The target was a putative toxin-antitoxin system toxin component of the PIN family, from an unclassified Candidatus Margulisiibacteriota bacterium; the sequence may be one domain of it.

Target: MRIVLDNNVIVSAFIFKGQSLNFLKKNVSNNDITIITCREIIDELVRILSYPKFNLSPQNIKDILHWYINNTLLVYIDEYIEVVAADPSDNIFISCAVEGNASYIISGDKHLLNLQKFRNVIITSQNKFFP

The site was a mostly helical face running from R39 to V46 and from P58 to N70, with a loop at L74 to D78 along one edge. It mixed greasy residues (I42, V46, I61, L65, I69) with charged ones (R39, D43, R47, K62), and Y76 stood out in the loop. The binder was a 94-residue minibinder, docked mainly through its helices 2 and 3. Structures and changes in binding alike were computed, not measured in the lab.

Starting binder: MREFYLRKFQKAYKGLVDYYEKNKDKMTKLQQLLLIAQIYEAAVFIRRLKNGEPITLNMVAMFFKHQGDVLKAVGNEDYKDFYKEYRKVKKLMQ

The two are predicted to dock like this:
């Protein structure tokens, strides 16, 4: 099964740790789960991790990116899908999920969660994801 | 087709590493990190192909597009050559 992670799941796991870190470790080690990503998601993650409020060193960000890129499957988006005009970043996660045939998007973002699903892709929170 | 494009990807990867090492002090931190992310992705992509993962024309086209996008973002004029390769591959898909 393929899933897409909203970037806030990664940020929560590496900066605030706790339940998000446990969620990430559990799903990375599950042979039945493949976490997919795309270049556009990675570029957004770079920007978020670079926000001064997180006080991350360049080396910390490189280590997070190295782990992330090596523990995800890169999908190449051929056609961008525009579902949410007000939030372009939400469309990146939807586009990645559709192109990569993902079953789920895991997000804490209310705008994404309010969609509940798009085509065959279910949008849910990490505490409601039971594969 | 596989060996032809694999050689192009390896050359592109080496070009990224060489450019980063030569120019990192002239780039912003964001530019450095975007370039580093592309280096990591190119390395993983090349490893997958060497391990026998199937390659599609879409994967080839998007690799060239993403390579061009990153080079443009860091001010490397070689981005134009990668966009030409992107368009050439997209034409083959038609």
């Amino acid at each position: 099964m393929r899933i897409v992670l909203d970037n806030n799941v990664i940020v929560s796991a590496f900066i605030f740790k706790g339940q998000s870190l446990n969620f990430l470790k559990k799903n990375v080690s599950n042979n039945d789960i493949t976490i997919i990503t795309c270049r556009e998601i990675i570029d957004e993650l770079v920007r978020i991790l670079s926000y001064p409020k997180f006080n991350l060193s360049p080396q910390n960000i490189k280590d997070i990116l190295h782990w992330y890129i090596n523990n995800t499957l890169l999908v190449y988006i051929d056609e961008y899908i525009e579902v949410v005009a007000a939030d372009p970043s939400d469309n990146i996660f939807i586009s990645c999920a559709v192109e990569g045939n993902a079953s789920y998007i895991i997000s804490g973002d209310k705008h994404l969660l309010n969609l509940q699903k798009f085509r065959n892709v279910i949008i849910t929170s990490q505490n409601k994801f039971f594969p | 087709m596989r060996e032809f494009y694999l050689r192009k990807f390896q050359k592109a990867y080496k070009g990224l590493v060489d450019y980063y090492e030569k120019n990192k002090d002239k780039m912003t931190k964001l530019q450095q990190l975007l370039l580093i992310a592309q280096i990591y992705e190119a390395a993983v992509f090349i490893r997958r192909l060497k391990n026998g993962e199937p390659i599609t024309l879409n994967m080839v086209a998007m690799f060239f597009k993403h390579q061009g996008d990153v080079l443009k973002a860091v001010g490397n004029e070689d981005y134009k050559d990668f966009y030409k390769e992107y368009r050439k591959v997209k034409k083959l898909m038609q």

In this first incumbent, helix 2 supplied most of the contacts. L30, L33, L34, I36 and Y40 packed on the target's helices, E41 formed a salt bridge with target R39, and F45 lay against target Y76. Helix 3 added M59, M62 and H66 around Y76.

For R48I/M62L, binding to the target was predicted to be much lower. On helix 2, R48 had only brushed target L73 and L74, and I48 kept no steady contact. On helix 3, L62 still packed on Y76, as M62 had. Elsewhere, binder R47 lost its hydrogen bond to N70 and K90 its salt bridge with D78. Losing those polar links may have contributed, but the two mutations were not separated. The incumbent stayed.

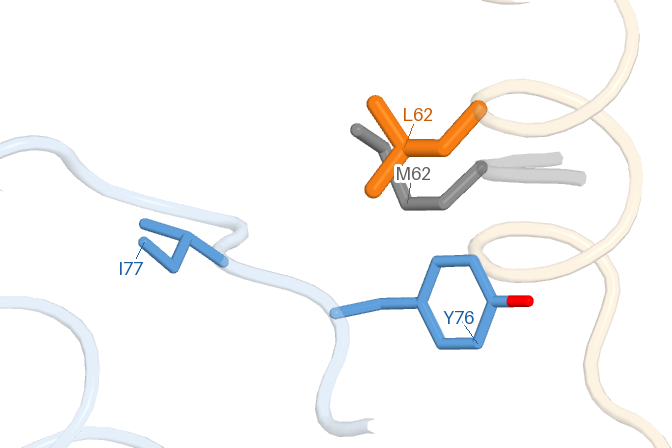
M62L beside target Y76 and I77, with the old side chain in gray, the new one in orange and the target's residues in blue. The close-ups each come from a single predicted structure, whose polar contacts are dashed; the description keeps to bonds found in a majority of the models.

Introduced into the incumbent, Q38A/V70A produced a predicted gain in binding to the target. Q38, on helix 2, had hydrogen-bonded to target R39; A38 only grazed it. On helix 3, residue 70 touched R39 lightly before and after. Binder E41 gained a hydrogen bond to Y76, and R48 one to the backbone of L74. Perhaps those new bonds repaid the lost one, though the credit could not be divided. Both mutations were carried forward.

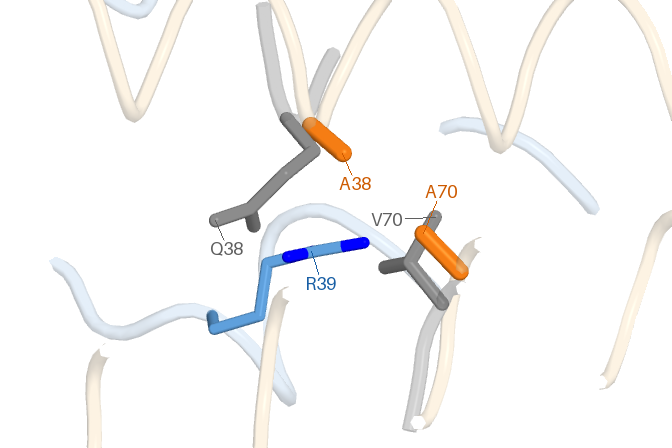
Q38A and V70A near target R39.

The L34Q variant showed reduced predicted binding to the target. L34 sat mid-helix 2, packed on target D43 and V46. Q34 gave up both contacts and only brushed R39, while neighboring L33 picked up V46. The likely reason was that a polar amide replaced a greasy side chain against V46. L34 was kept.

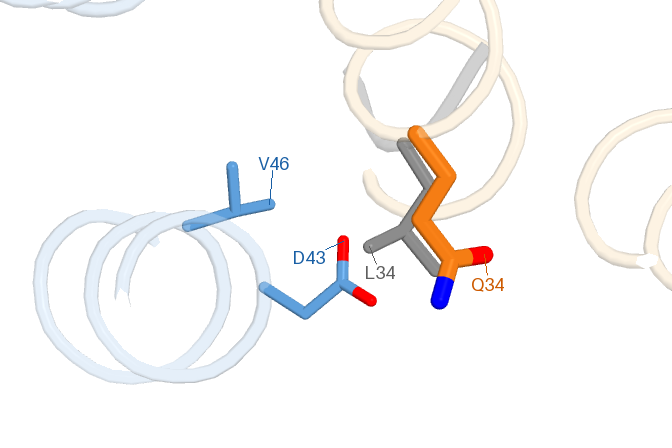
L34Q near target D43 and V46.

The A38N/R48E mutant should bind the target about as well as the incumbent, by prediction. N38 packed on target R39 where A38 had merely touched it. E48 made no steady contact, so the bond from R48 to the backbone of L74 was gone, as was E41's hydrogen bond to Y76. Gains and losses may have offset each other. Neither mutation was adopted.

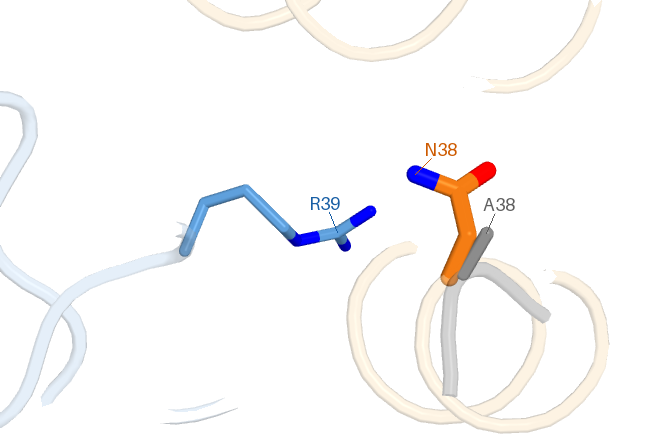
A38N near target R39.

Entry for the L34N variant of this binder. Verdict: impaired binder, as predicted by the model. N34 stayed close to target R39, D43 and V46 but made only light contact, where L34 had packed on the last two. L30 also lost its packing on R47, and E41 its hydrogen bond to Y76. As with glutamine, a polar side chain probably made a poor partner for V46. The incumbent was unchanged.

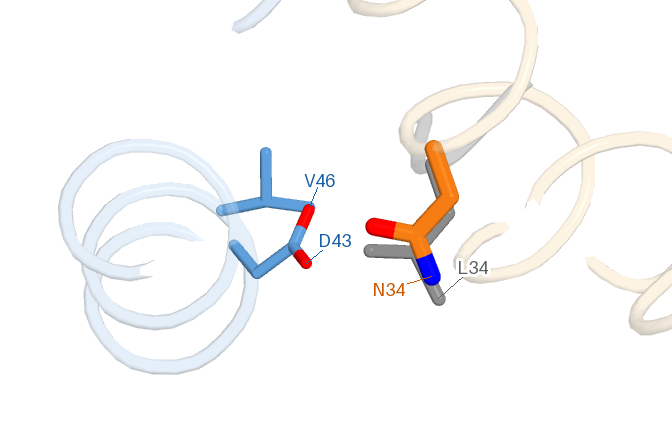
L34N near target D43 and V46.

For K29R/L34I, predicted binding to the target was far lower. R29, near the start of helix 2, kept everything K29 had: packing on target P58 and a hydrogen bond to the backbone of L56. I34 was as greasy as leucine but only skimmed R39 and V46. Bonds from N58 to the backbone of Y76 and from K90 to D78 also vanished. The branched shape of isoleucine may have fitted worse here, though K29R was never tested alone. Both mutations were dropped.

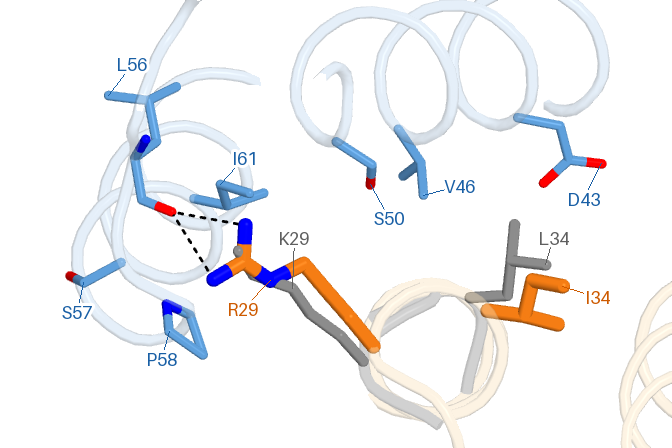
K29R and L34I near target D43, V46, S50, L56, S57, P58 and I61.

Introduced into the incumbent, H66Q produced a predicted loss in binding to the target. On helix 3, Q66 still packed on R39 and Y76, just as H66 had. The differences lay nearby: hydrogen bonds from E41 to Y76, R48 to the backbone of L74 and N58 to the backbone of Y76 all disappeared, despite new packing by E41 and V44. Glutamine lacks histidine's aromatic ring, which may have suited Y76 better. H66 was retained.

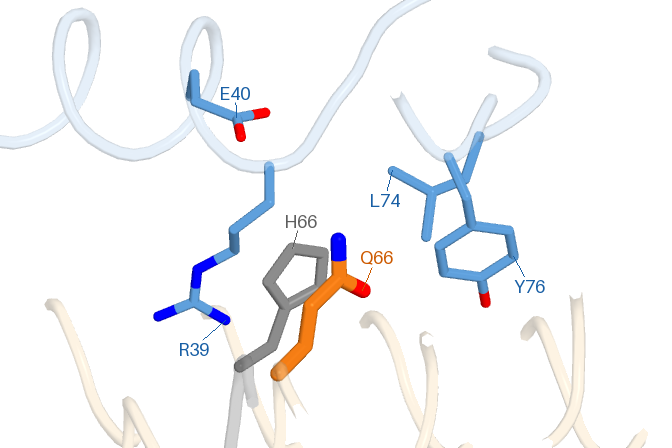
H66Q near target R39, E40, L74 and Y76.

The I36V/R48E variant showed improved predicted binding to the target. V36, on helix 2, packed on the K62 side chain just as I36 had, with one carbon fewer. E48 again lost the hydrogen bond that R48 had made to the backbone of L74 and found no steady partner. The listed contacts did not explain the gain, and the pair was not split. Both mutations entered the incumbent.

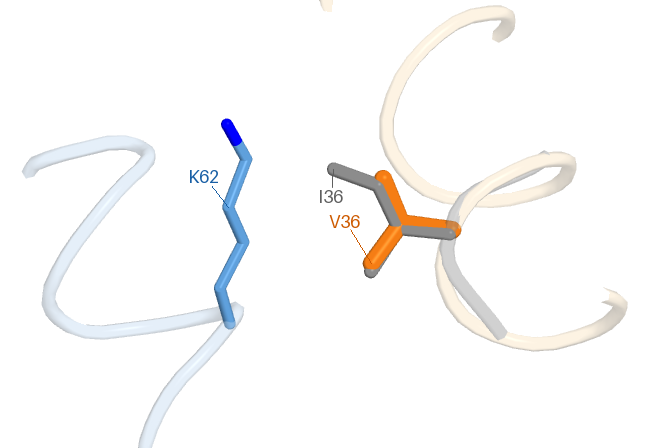
I36V near target K62.

The L30E/A70V mutant should bind the target far less avidly than the incumbent, according to the prediction. L30, on helix 2, had packed on target R47, and A70 had lightly touched R39. With the mutations in place, the model could no longer position either residue with confidence. A glutamate might have been expected to attract R47, but the loss of a greasy anchor probably outweighed that. Valine at 70 had been present in the starting binder, yet its share here was unknown. The incumbent stood.

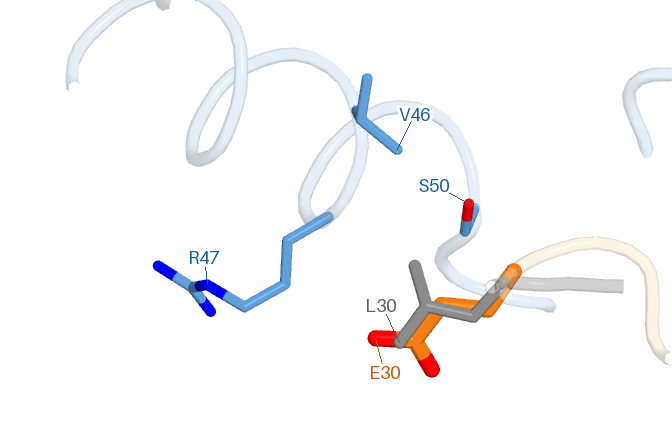
L30E near target V46, R47 and S50.

Entry for the E41D variant of this binder. Verdict: badly impaired binder, again a prediction. D41 kept the salt bridge to target R39 but lost packing on R39 and L74, touching I69 instead. N58 on helix 3 let go of Y76 and D78. The charge was the same and only the length differed, so the shorter side chain probably filled this part of the site less well. E41 was kept.

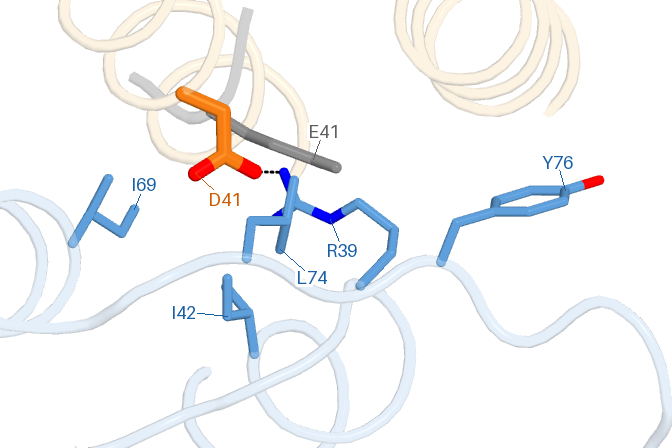
E41D near target R39, I42, I69, L74 and Y76.

For H66L, binding to the target was predicted to be far lower. The hydrogen bond from the backbone of residue 66 to R39 survived, and L66 still packed on R39, but it left Y76 for L74. F45 also lost its packing on Y76, and N58 its bond to that residue's backbone. A greasy side chain without a ring or polar group seemed a poor substitute beside Y76. Histidine stayed.

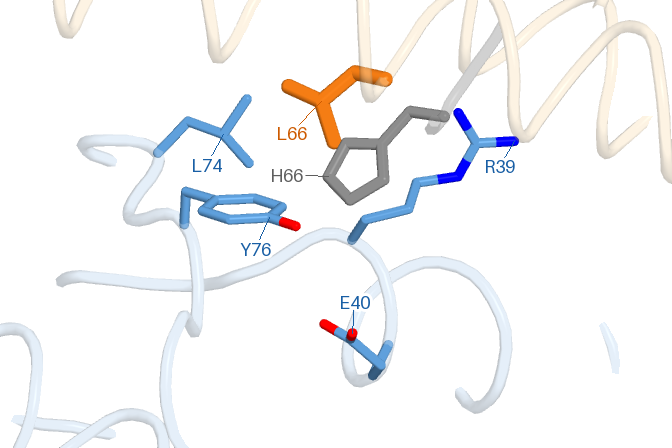
H66L near target R39, E40, L74 and Y76.

Introduced into the incumbent, L34N/M93L produced a large predicted loss in binding to the target. N34 again only grazed D43 and V46, and L30 again came away from R47. On helix 4, M93 had lightly touched D78, and L93 reached nothing steadily. N58 lost its contacts with Y76 and D78 too. The polar side chain at 34 was the likelier culprit, since L34N alone had already been unfavorable. Nothing was carried forward.

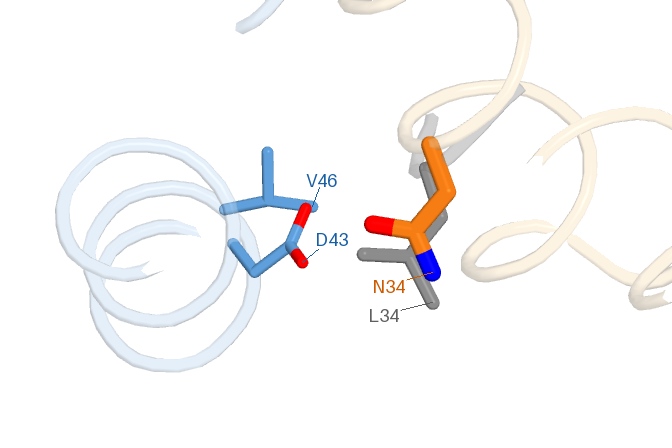
L34N near target D43 and V46.

The Y40F/D69G variant showed greatly reduced predicted binding to the target. F40, on helix 2, packed on L65, H66 and I69 exactly as Y40 had. On helix 3, D69 had made no steady contact, and G69 merely brushed R39. K29 lost P58, and N58 lost Y76 and D78. Glycine tends to loosen helices, which may have mattered, but the contacts did not settle which mutation did the harm. The incumbent held.

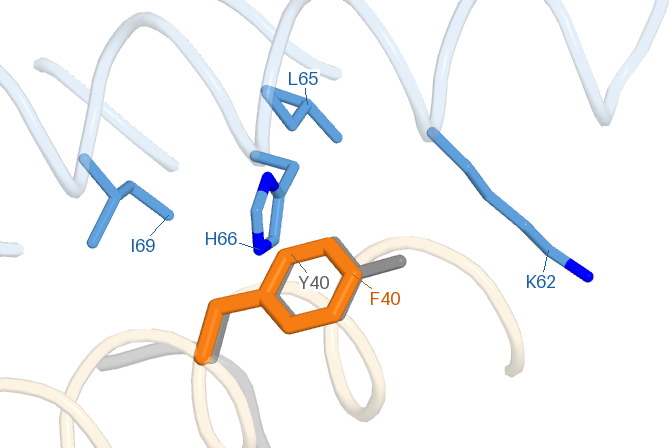
Y40F near target K62, L65, H66 and I69.

The L33G mutant should bind the target more avidly than the incumbent, the model predicted. L33, on helix 2, had packed on target I61; G33 only skimmed V46, I61 and L65. Its neighbors gained instead: K29 packed on I61, Q32 on P58 and V36 on L65, although K29 left P58 and K90 lost its salt bridge with D78. Removing the bulk may have let the surrounding side chains settle closer. L33G was adopted.

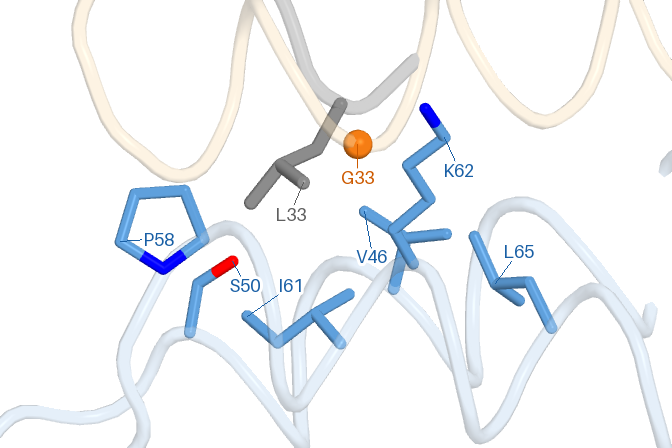
L33G near target V46, S50, P58, I61, K62 and L65.

Entry for the A37Y/F45M variant of this binder. Verdict: severely impaired binder, in prediction only. A37, on helix 2, had lain lightly against six target residues, and Y37 packed on four of them: R39, I42, L65 and I69. M45 only grazed Y76, where F45 had packed. V36 lost L65, and R47 its hydrogen bond to N70. A bulky ring at 37 may have crowded the interface, but F45M could equally have hurt. Neither was kept.

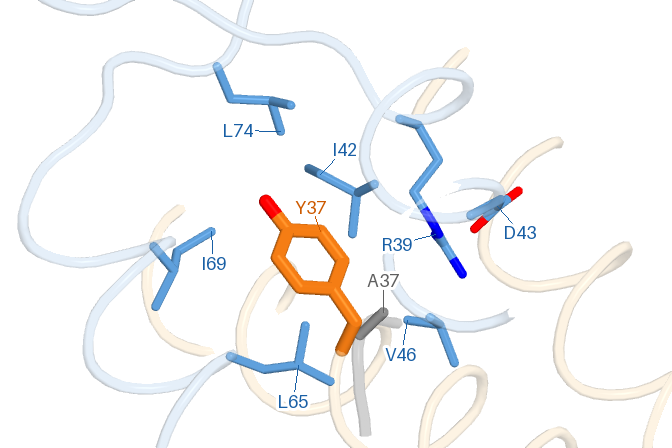
A37Y near target R39, I42, D43, V46, L65, I69 and L74.

For A37G/E41D, predicted binding to the target was lower. G37 kept light contact with only R39, L65 and I69. D41 held the salt bridge to R39 and packed on L74, but lost both its packing on and its hydrogen bond to Y76. The backbone bond from H66 to R39 went as well, while K90 regained D78. The shorter acid was a plausible cause, as E41D alone had been unfavorable earlier; the part played by glycine remained open. The incumbent stayed.

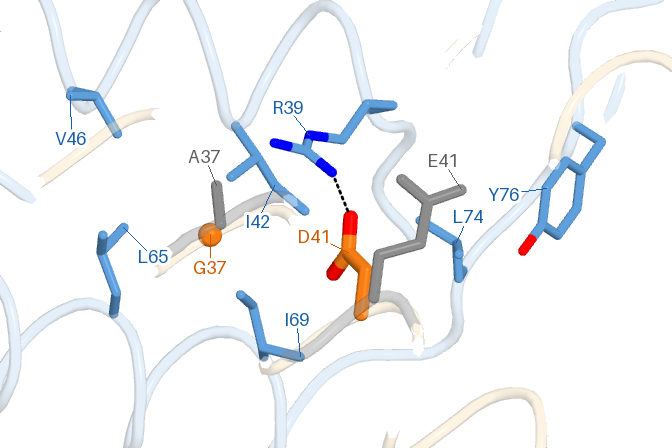
E41D and A37G near target R39, I42, V46, L65, I69, L74 and Y76.

Introduced into the incumbent, Y20F produced essentially no net change in predicted binding to the target. Y20, on helix 1, had only brushed K62, and F20 made no steady contact. The hydroxyl group apparently contributed little in this context. The mutation was not taken up.

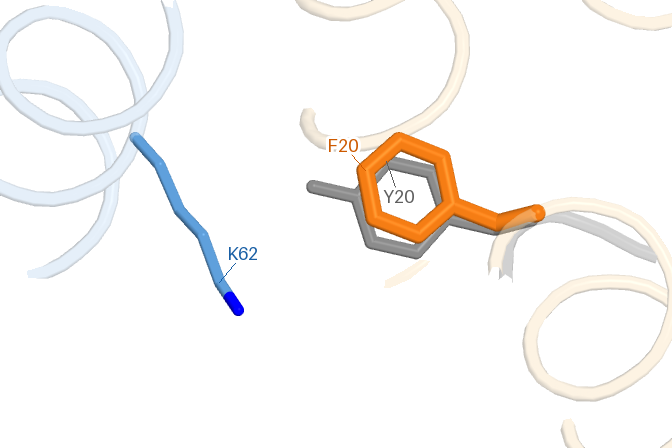
Y20F near target K62.

The best design was therefore the L33G mutant, which also carried I36V, Q38A, R48E and V70A. It was predicted, confidently, to bind far better than the starting binder.

Final binder: MREFYLRKFQKAYKGLVDYYEKNKDKMTKLQQGLLVAAIYEAAVFIRELKNGEPITLNMVAMFFKHQGDALKAVGNEDYKDFYKEYRKVKKLMQ

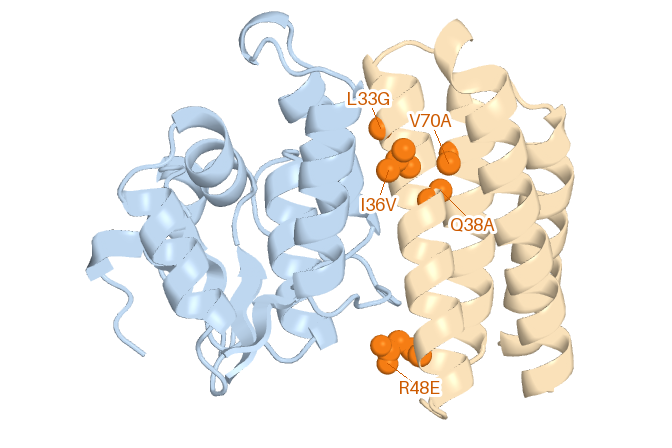
The whole final complex, with the target in pale blue, the binder in pale orange and the side chains that differ from the start as orange spheres.

Taken together, the predictions favored a binder that set helix 2 along the target's helical face and closed around Y76 with helix 3. Position 34 wanted leucine against D43 and V46: asparagine and glutamine both fared worse, and isoleucine did too, though only alongside K29R. Position 41 wanted glutamate, long enough to pair with R39 while still reaching L74 and Y76; aspartate kept the charge but not the full reach. Position 66 wanted histidine beside R39 and Y76, since neither glutamine nor leucine replaced it.

Position 33 favored glycine over leucine, a reminder that a smaller side chain can help when its neighbors gain contacts. Position 36 accepted valine, and position 38 did well with alanine, but both arrived with partners and their own effects were unproven. So was that of glutamate at 48, which was neutral in one pair and favorable in another.

The predictions advised against a charge at position 30, polar side chains at 34 and a shorter acid at 41. They also counseled caution about tyrosine at 37, methionine at 45 and the Y40F/D69G pair, none of which was resolved into single effects. Finally, the salt bridge from K90 to D78 was a poor guide: it was lost in a favorable mutant and regained in an unfavorable one.